# Mutating an antibody Fv against an AraC-type domain

The target was an AraC-type arabinose-binding/dimerisation domain-containing protein.

Target sequence (residues cited without a prefix): MRWDELRGSREDRPTLMIKKLIRFLGCVVQIHKFAAADREGCFHTHPAWALRVVLWGGYVEETGCGRWRVWFPGRIGIVRPSYEHRIAGLMNGKSSWSLWVRGPKVAPIKLRGY

Starting Fv (heavy chain H: and light chain L:, each numbered sequentially): VH: QVQLQESGPGLVAPSQSLSITCTVSGFSLTDYFVNWVRQPPGKGLEWLGMIRYEGTTAYNSALKSRLSISKDNSKSQVFLKMNSLHTDDTARYYCARSILLPLDYWGQGTTLTVSS VL: DIVLTQSPASLSASVGETVTITCRASGNADGVLAWYQQKQGKSPQLLVYYANRLEDGVPSRFSGSGSGTQYSLKINSLQPDDFGSYYCQHQDAKQGTFGGGTKLEIK

A model of the two together, with the target as the first chain:
Amino acid sequence: MRWDELRGSREDRPTLMIKKLIRFLGCVVQIHKFAAADREGCFHTHPAWALRVVLWGGYVEETGCGRWRVWFPGRIGIVRPSYEHRIAGLMNGKSSWSLWVRGPKVAPIKLRGY
Amino acid sequence: QVQLQESGPGLVAPSQSLSITCTVSGFSLTDYFVNWVRQPPGKGLEWLGMIRYEGTTAYNSALKSRLSISKDNSKSQVFLKMNSLHTDDTARYYCARSILLPLDYWGQGTTLTVSS
Amino acid sequence: DIVLTQSPASLSASVGETVTITCRASGNADGVLAWYQQKQGKSPQLLVYYANRLEDGVPSRFSGSGSGTQYSLKINSLQPDDFGSYYCQHQDAKQGTFGGGTKLEIK
Repeated sequence: MRWDELRGSREDRPTLMIKKLIRFLGCVVQIHKFAAADREGCFHTHPAWALRVVLWGGYVEETGCGRWRVWFPGRIGIVRPSYEHRIAGLMNGKSSWSLWVRGPKVAPIKLRGY
Repeated sequence: QVQLQESGPGLVAPSQSLSITCTVSGFSLTDYFVNWVRQPPGKGLEWLGMIRYEGTTAYNSALKSRLSISKDNSKSQVFLKMNSLHTDDTARYYCARSILLPLDYWGQGTTLTVSS
Repeated sequence: DIVLTQSPASLSASVGETVTITCRASGNADGVLAWYQQKQGKSPQLLVYYANRLEDGVPSRFSGSGSGTQYSLKINSLQPDDFGSYYCQHQDAKQGTFGGGTKLEIK
């Protein structure tokens, strides 16, 4: 499978792989594969609101204030542009796959610790 | 196979300092967290702190002023230091591995007795 | 900081019974909760992680459940080997916390 974007807070491998499926009215339906945890202290925000749906694997996120949240398969959530987080771990140690429905871009991505 | 083993002084006088070493094998300290947990005789488990794979630390807020955790990745060793010991610090001290949650492998523990 | 209140503190039950141990968090633990068994004189052993995932090698008669602030460990068809102490645990980036423990004694 060819990926449209590879992103990472790690030097040795990408942490997030993105495949864009559908574009409609500024919204983009994407597949996200988290392949590794973000480095400790590397947080980001988002350019748009988004809907996330965990499809397989699952992950733990760390919020900007240090809380951990478990995203098991089947969990659905809304992401606001100002939401700051990192992928802190993968529940199966290998990968986690999510559907990501990104709305129109309304803000810059802010990075902390990169 | 994953192993963790604690070694410490066994008996220490009050007001002195403690140093316990956790020696690990079967995994790299750059890939996992190591946590310190203690258990006073007949009592429950108390989390003391952790050192993350990149070397940052977090400590039990009630004990933070007396604790220091460090590691040497090349020697596969994690160190717990505790200052100003008192008899309430008598306990079995464990090191345990995690990425985040859970503590999937534990050492056998080493007993510290604080007594004059 | 999240505080875990575990109940009951002690419990006696017969072989073959089903028992449930509870763990209440003072704030939303968001499924970041593990359960450990500690037999007398031994190190704790992981049973359940992320609230409901069973560690490899743990008998299927153990199960975890819960979300938010309320979590449970259930042991079906209690065996003699199950007696000991049980602890719940929560963790975040700054603090780790154990429940006070539950001592399970076989009648």

All structures and binding outcomes here were computed, and none was checked by experiment.

## L:Y50R

L:Y50R was likely a major setback. In the starting design, this CDR-L2 tyrosine rested against V60, V70 and M91, a hydrophobic patch on the target. With arginine there, the Fv could not be placed reliably. Trading a broad ring for a flexible, charged side chain probably suited the patch poorly, and the starting design remained the current lead.

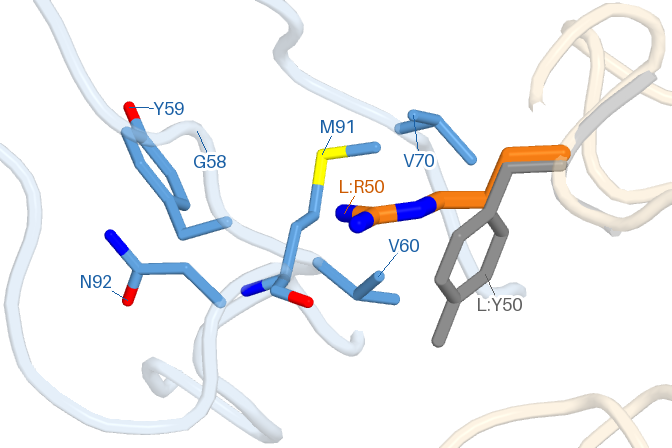
L:Y50R laid onto the earlier pose near V60, V70 and M91, with the old side chain gray, the new one orange and target residues blue. Only one of the repeated predictions is pictured each time, with dashes for its possible hydrogen bonds; a bond that most other predictions lack is treated as absent in the text.

## H:L100N, L:A29V and L:G31Y

Together, H:L100N, L:A29V and L:G31Y were predicted to make the Fv bind far better. In CDR-L1, L:G31 had only grazed V70, whereas the tyrosine lay against both V70 and F72. L:V29 stayed peripheral, brushing R67 and W68. In CDR-H3, H:N100 kept the leucine's contacts with V60, W68 and A88 and added a hydrogen bond to the A88 backbone. H:T56 also gained a hydrogen bond to E40.

The new ring was a plausible contributor, although this mutant could not apportion the credit. All three mutations were carried forward as the current lead.

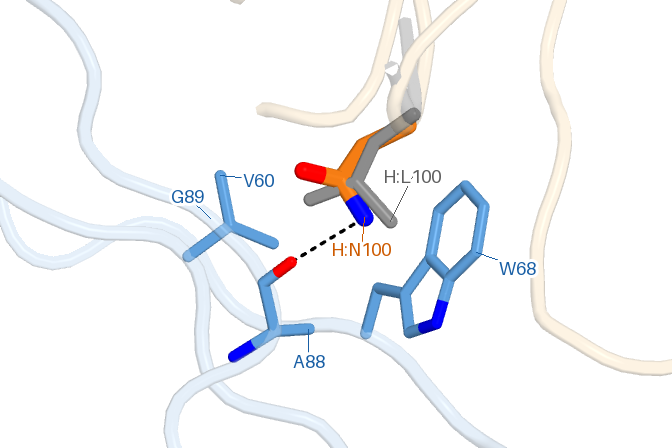
H:L100N beside V60, W68 and A88.

## H:T56N, H:N100D and L:R53G

Against the current lead, the combination of H:T56N, H:N100D and L:R53G lost heavily on predicted binding. H:T56 had bonded to E40, H:N100 had sat against V60, W68 and A88, and L:R53 had leaned on M91. The mutant yielded no trustworthy complex. Aspartate may have been costly to bury among nonpolar groups, and glycine removed the side chain that met M91, but neither effect was isolated.

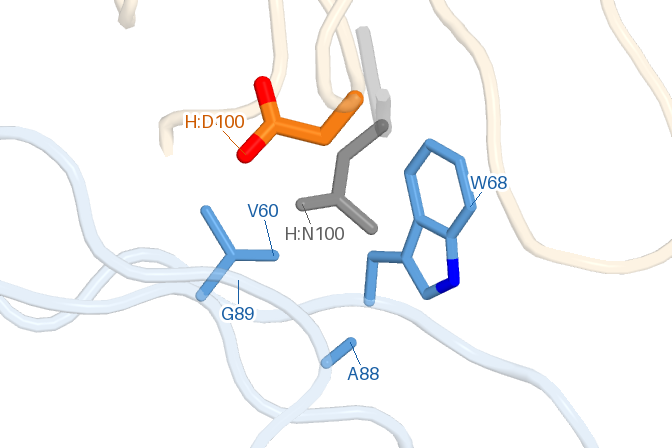
H:N100D with V60, W68 and A88.

## H:N100K, H:L101Y and L:V32I

With H:N100K, H:L101Y and L:V32I, the complex was expected to form much less readily. The lysine kept W68 and A88 and made a salt bridge with E40, but gave up V60 and the A88 backbone bond and approached the positive R86. H:Y101 met W68 more fully than leucine had, and L:I32 reached V70 as well as W68.

Elsewhere, L:D30 gained a salt bridge to R69, while E40 lost its salt bridge with H:R52 and its hydrogen bond with H:T56. Those losses and repulsion from R86 may have outweighed the gains.

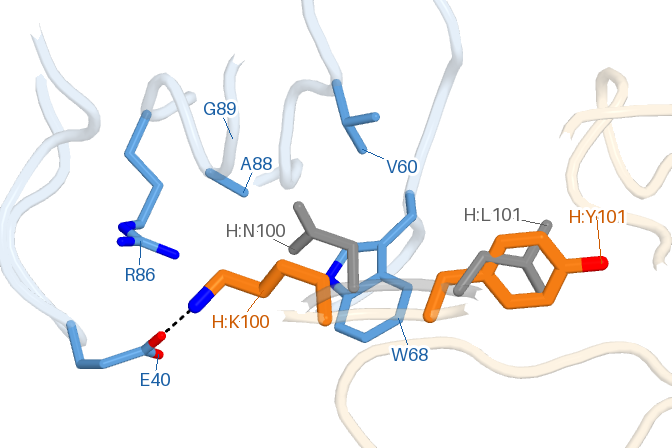
H:N100K and H:L101Y among E40, W68, R86 and A88.

## H:E54L

The H:E54L mutant was predicted to bind about as well as the current lead. This CDR-H2 glutamate had sat close to the similarly charged E40. Leucine removed that pairing while preserving the packing and the backbone hydrogen bond to E40. H:R52 gained a salt bridge with E62 but neared R86, and H:N100 lost V60 and its bond to A88. The changes may have cancelled, and the mutation was not kept.

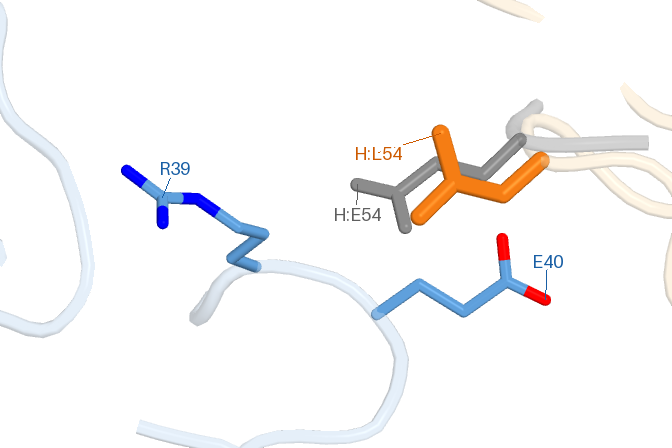
H:E54L next to R39 and E40.

## L:R53Y

L:R53Y was likely a wash. The CDR-L2 arginine had touched M91, and tyrosine touched both M91 and F72, while H:N100 lost its packing and hydrogen bond with A88. Either an arginine's aliphatic stem or an aromatic ring seemed adequate beside the methionine. The current lead kept arginine.

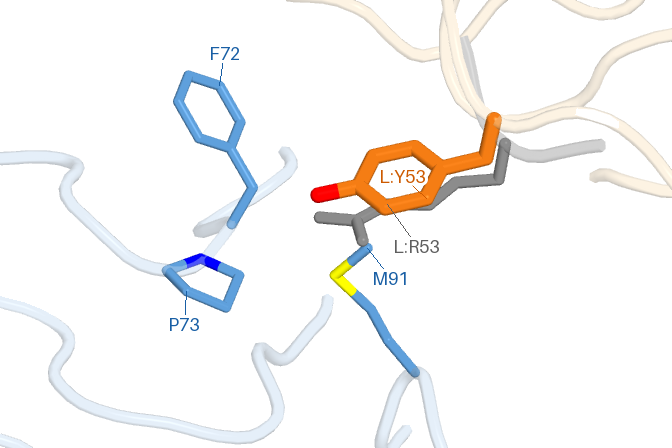
L:R53Y near F72, P73 and M91.

## L:Y31A

L:Y31A was predicted to make the Fv bind far worse. The tyrosine had covered V70 and F72, whereas alanine held no lasting contact with the target. L:Y50 and L:R53 picked up F72, apparently without compensating, while H:T56 lost its bond to E40 and H:N100 its packing with A88. This single mutation suggested that the current lead depended on a large side chain over V70 and F72.

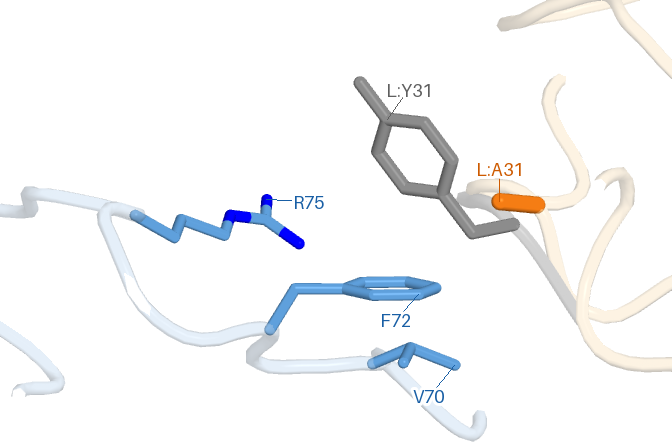
L:Y31A with V70, F72 and R75.

## L:Q91W, L:D92Y and L:A93H

Compared with the current lead, L:Q91W, L:D92Y and L:A93H together lost by a wide margin on computed binding. In CDR-L3, L:Q91 had rested on W68, L:D92 had formed a salt bridge with R67, and L:A93 had nestled against E62 and G66, bonding backbone to backbone with G66. No dependable binding mode emerged for the mutant. Three bulky rings probably crowded this close-fitting loop, and the acidic partner for R67 was gone too.

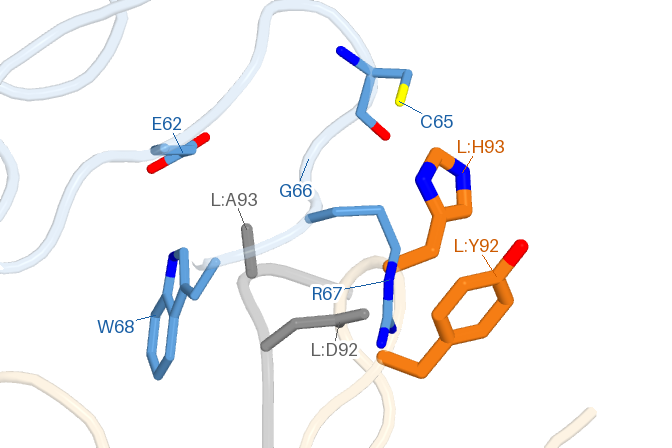
L:A93H and L:D92Y overlaid on the earlier pose near E62, G66, R67 and W68.

## H:L101W

After H:L101W, the complex was expected to form less readily. The CDR-H3 leucine had only skimmed W68, and tryptophan pressed against it, as did L:A93. However, H:F33 lost W68, H:N100 lost V60, and H:T56 lost its bond to E40. The large ring seemed to gain its own contact at its neighbours' expense.

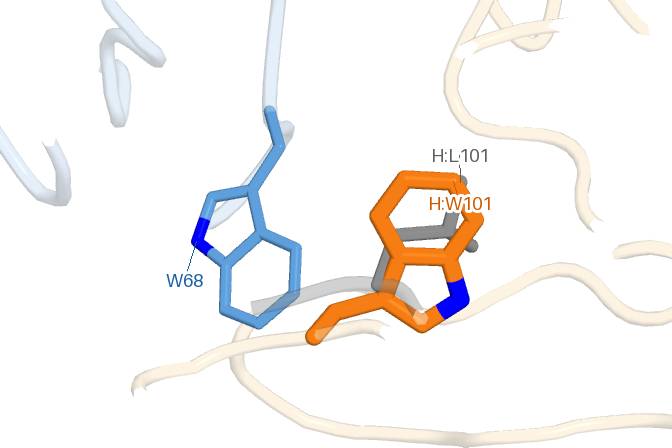
H:L101W beside W68.

## L:D92G

The L:D92G mutant was predicted to bind far less avidly than the current lead. Aspartate had lain along G66, R67 and W68 and paired with the charge of R67. Glycine made only glancing contact with G66 and W68, and the backbone hydrogen bond between L:N28 and R67 was among the other losses. Removing the side chain sacrificed both charge and packing, and may also have loosened the loop.

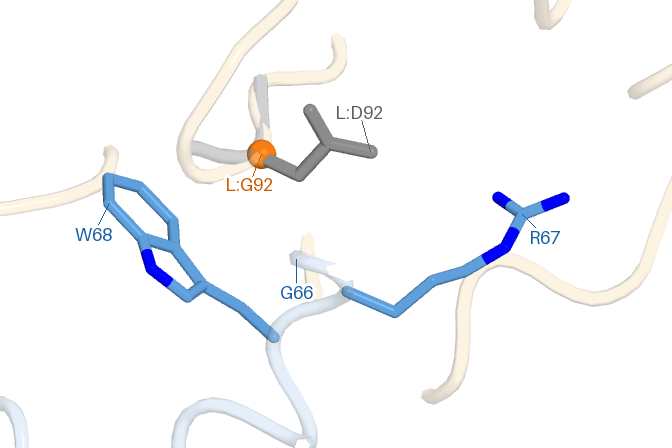
L:D92G alongside G66, R67 and W68.

## L:D92E

L:D92E was likely a setback, though a smaller one than glycine. Glutamate preserved the salt bridge and packing with R67 but no longer lay against G66 or W68. Heavy-chain contacts with W68, E40 and A88 were lost as well. Charge alone appeared insufficient: aspartate, shorter by one methylene, probably let the loop sit closer to this strand.

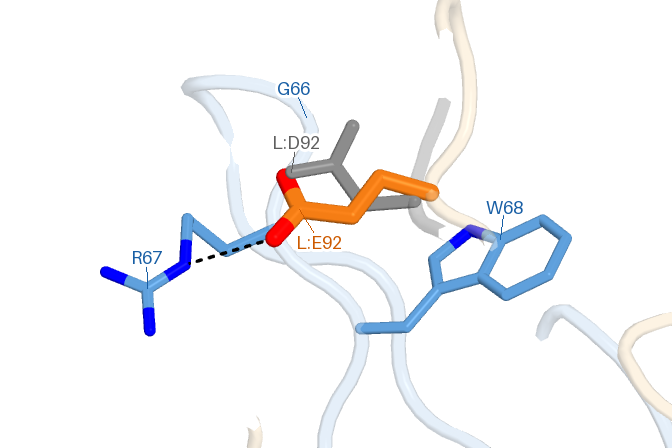
L:D92E with G66, R67 and W68.

## H:L101Y

On its own, H:L101Y was predicted to make the Fv bind worse. Like tryptophan, tyrosine turned a marginal contact with W68 into a full one, and again L:A93 gained W68 while H:N100 lost V60. Two aromatic residues giving the same result suggested that bulk here disturbed the seating of the adjacent H:N100.

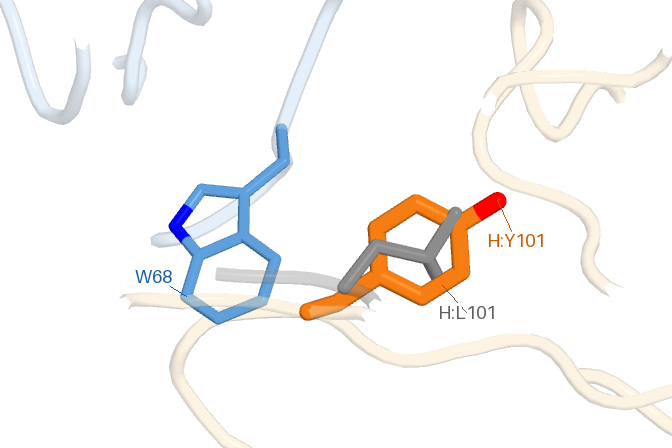
H:L101Y next to W68.

## L:V32Y

Set against the current lead, L:V32Y lost badly on predicted binding. This CDR-L1 valine had sat against W68, which residues from both chains surrounded. With tyrosine, the modelled complex was too uncertain to assign contacts. The likeliest inference was that a space suited to a small branched side chain could not hold a ring.

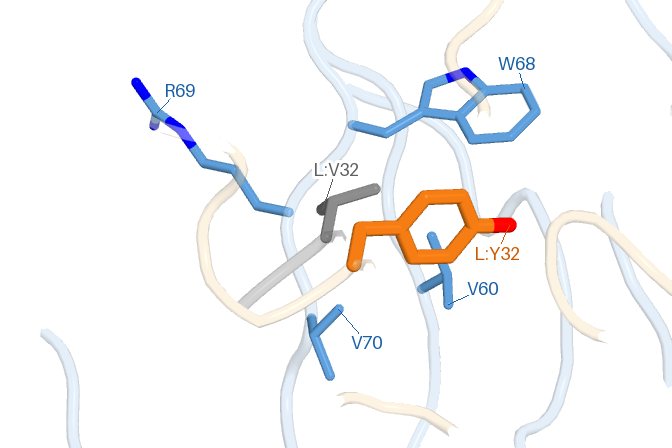
L:V32Y among V60, W68, R69 and V70.

## L:D30I

With L:D30I, the complex was expected to form far less readily. The CDR-L1 aspartate had lain against R69, formed a salt bridge with R75 and hydrogen-bonded to the V70 backbone. The mutant had no convincing placement on the target. An isoleucine side chain offers neither charge nor hydrogen bonding, which probably made it a poor match for a site flanked by arginines.

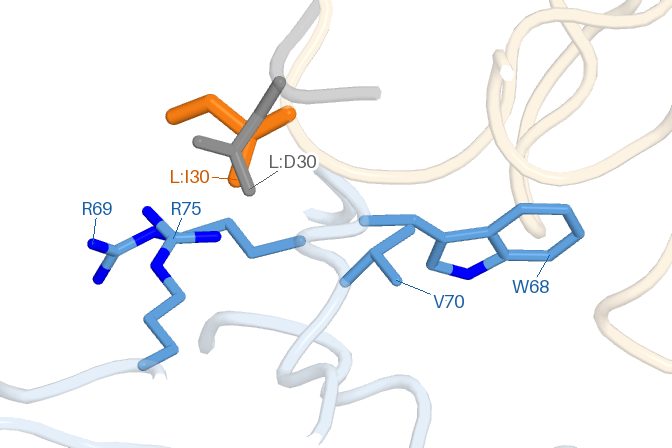
L:D30I superposed on the earlier pose near R69, V70 and R75.

## H:N100Y, L:D30Y and L:D92E

The mutant carrying H:N100Y, L:D30Y and L:D92E was predicted to bind less avidly than the current lead. H:Y100 kept W68 and A88, lost V60, and hydrogen-bonded to R86 instead of the A88 backbone. L:Y30 lost the R75 salt bridge but still met R69 and bonded to V70 through its own backbone. L:E92 again held only R67.

L:D92E alone had produced a similar predicted drop, so the tyrosines could not be blamed individually. In this combination, at least, a modelled complex survived without an acid at L:30.

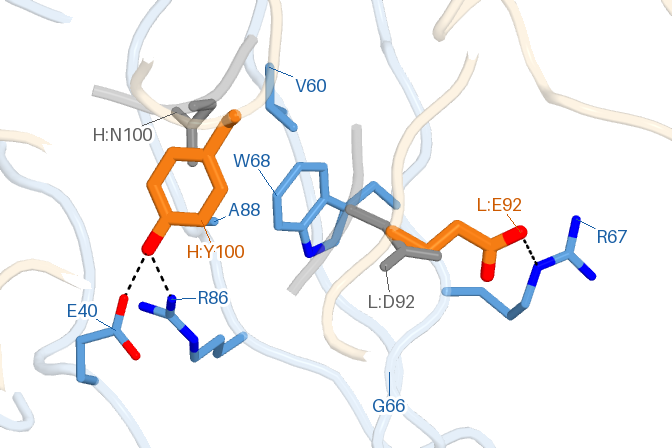
H:N100Y and L:D92E with R67, W68, R86 and A88.

## L:Y31F

L:Y31F likely made no real difference. Phenylalanine covered V70 and F72 as tyrosine had, although H:N100 lost its packing with A88. Read alongside the alanine mutant, this implied that the ring mattered and the hydroxyl was dispensable. Tyrosine was retained.

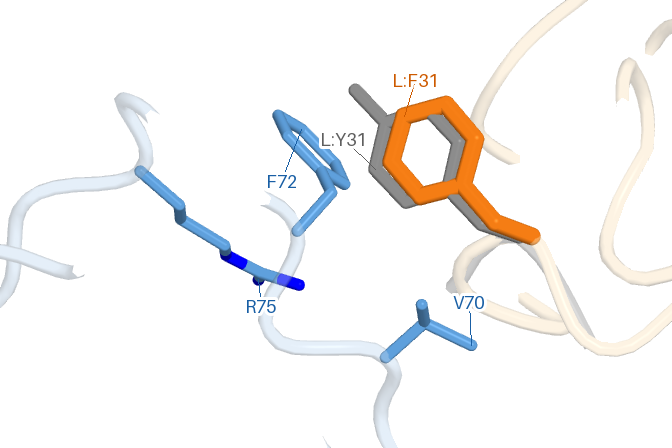
L:Y31F beside V70, F72 and R75.

## H:Y53L

H:Y53L was predicted to make the Fv bind better. The CDR-H2 tyrosine had scarcely reached E40 and A88, whereas leucine settled against E40 and formed a backbone hydrogen bond with it. H:T56 gave up its own bond to E40. Since a leucine side chain cannot hydrogen-bond, the smaller residue probably helped by letting the main chain approach. This mutant became the current lead.

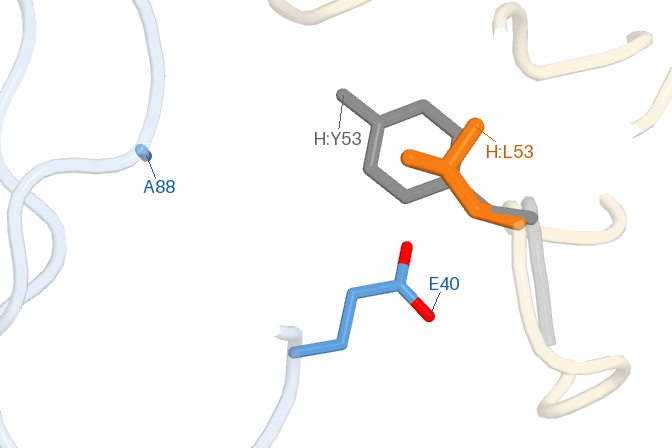
H:Y53L near E40 and A88.

## L:L33V

Against the new lead, L:L33V roughly tied on predicted binding. Neither leucine nor valine at this CDR-L1 position made a persistent contact with the target, so the conservative exchange presumably left the interface undisturbed. It was not carried forward.

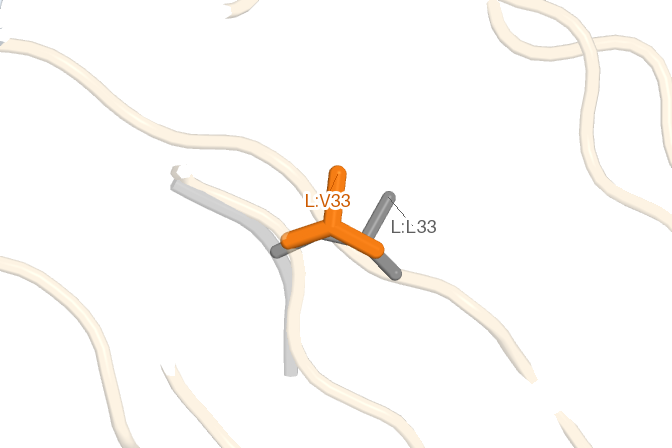
L:L33V, with no target residue close enough to be drawn.

## The final design

The best design combined H:Y53L, H:L100N, L:A29V and L:G31Y. It had a confidently modelled interface and was predicted to bind far better than the starting Fv.

Final sequence: VH: QVQLQESGPGLVAPSQSLSITCTVSGFSLTDYFVNWVRQPPGKGLEWLGMIRLEGTTAYNSALKSRLSISKDNSKSQVFLKMNSLHTDDTARYYCARSINLPLDYWGQGTTLTVSS VL: DIVLTQSPASLSASVGETVTITCRASGNVDYVLAWYQQKQGKSPQLLVYYANRLEDGVPSRFSGSGSGTQYSLKINSLQPDDFGSYYCQHQDAKQGTFGGGTKLEIK

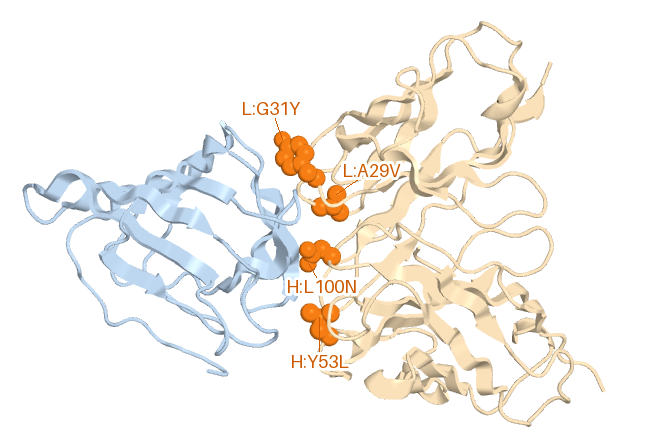
The whole final complex, with the target pale blue, the binder pale orange and side chains that differ from the start as orange spheres.

## What the target wanted from a binder

The predictions favored close packing around W68 and across V60, V70, F72 and M91. That meant an aromatic ring at L:31, either tyrosine or phenylalanine, tyrosine at L:50 and a compact valine at L:32. Asparagine served at H:100, although it was never varied alone.

The target's arginines were best met by aspartates, L:D92 for R67 and L:D30 for R75, with length as well as charge appearing to matter at L:92. Backbone hydrogen bonds completed the interface, including those of L:A93 with G66 and of the favored H:L53 with E40. H:54, L:33 and L:53 tolerated the single mutations tried.

The predictions disfavored aromatic bulk at H:101, at L:32 and across L:91 to L:93 together, along with arginine at L:50, isoleucine at L:30 and trimmed side chains at L:31 or L:92. An added contact was no guarantee of better predicted binding, since it often came with losses elsewhere.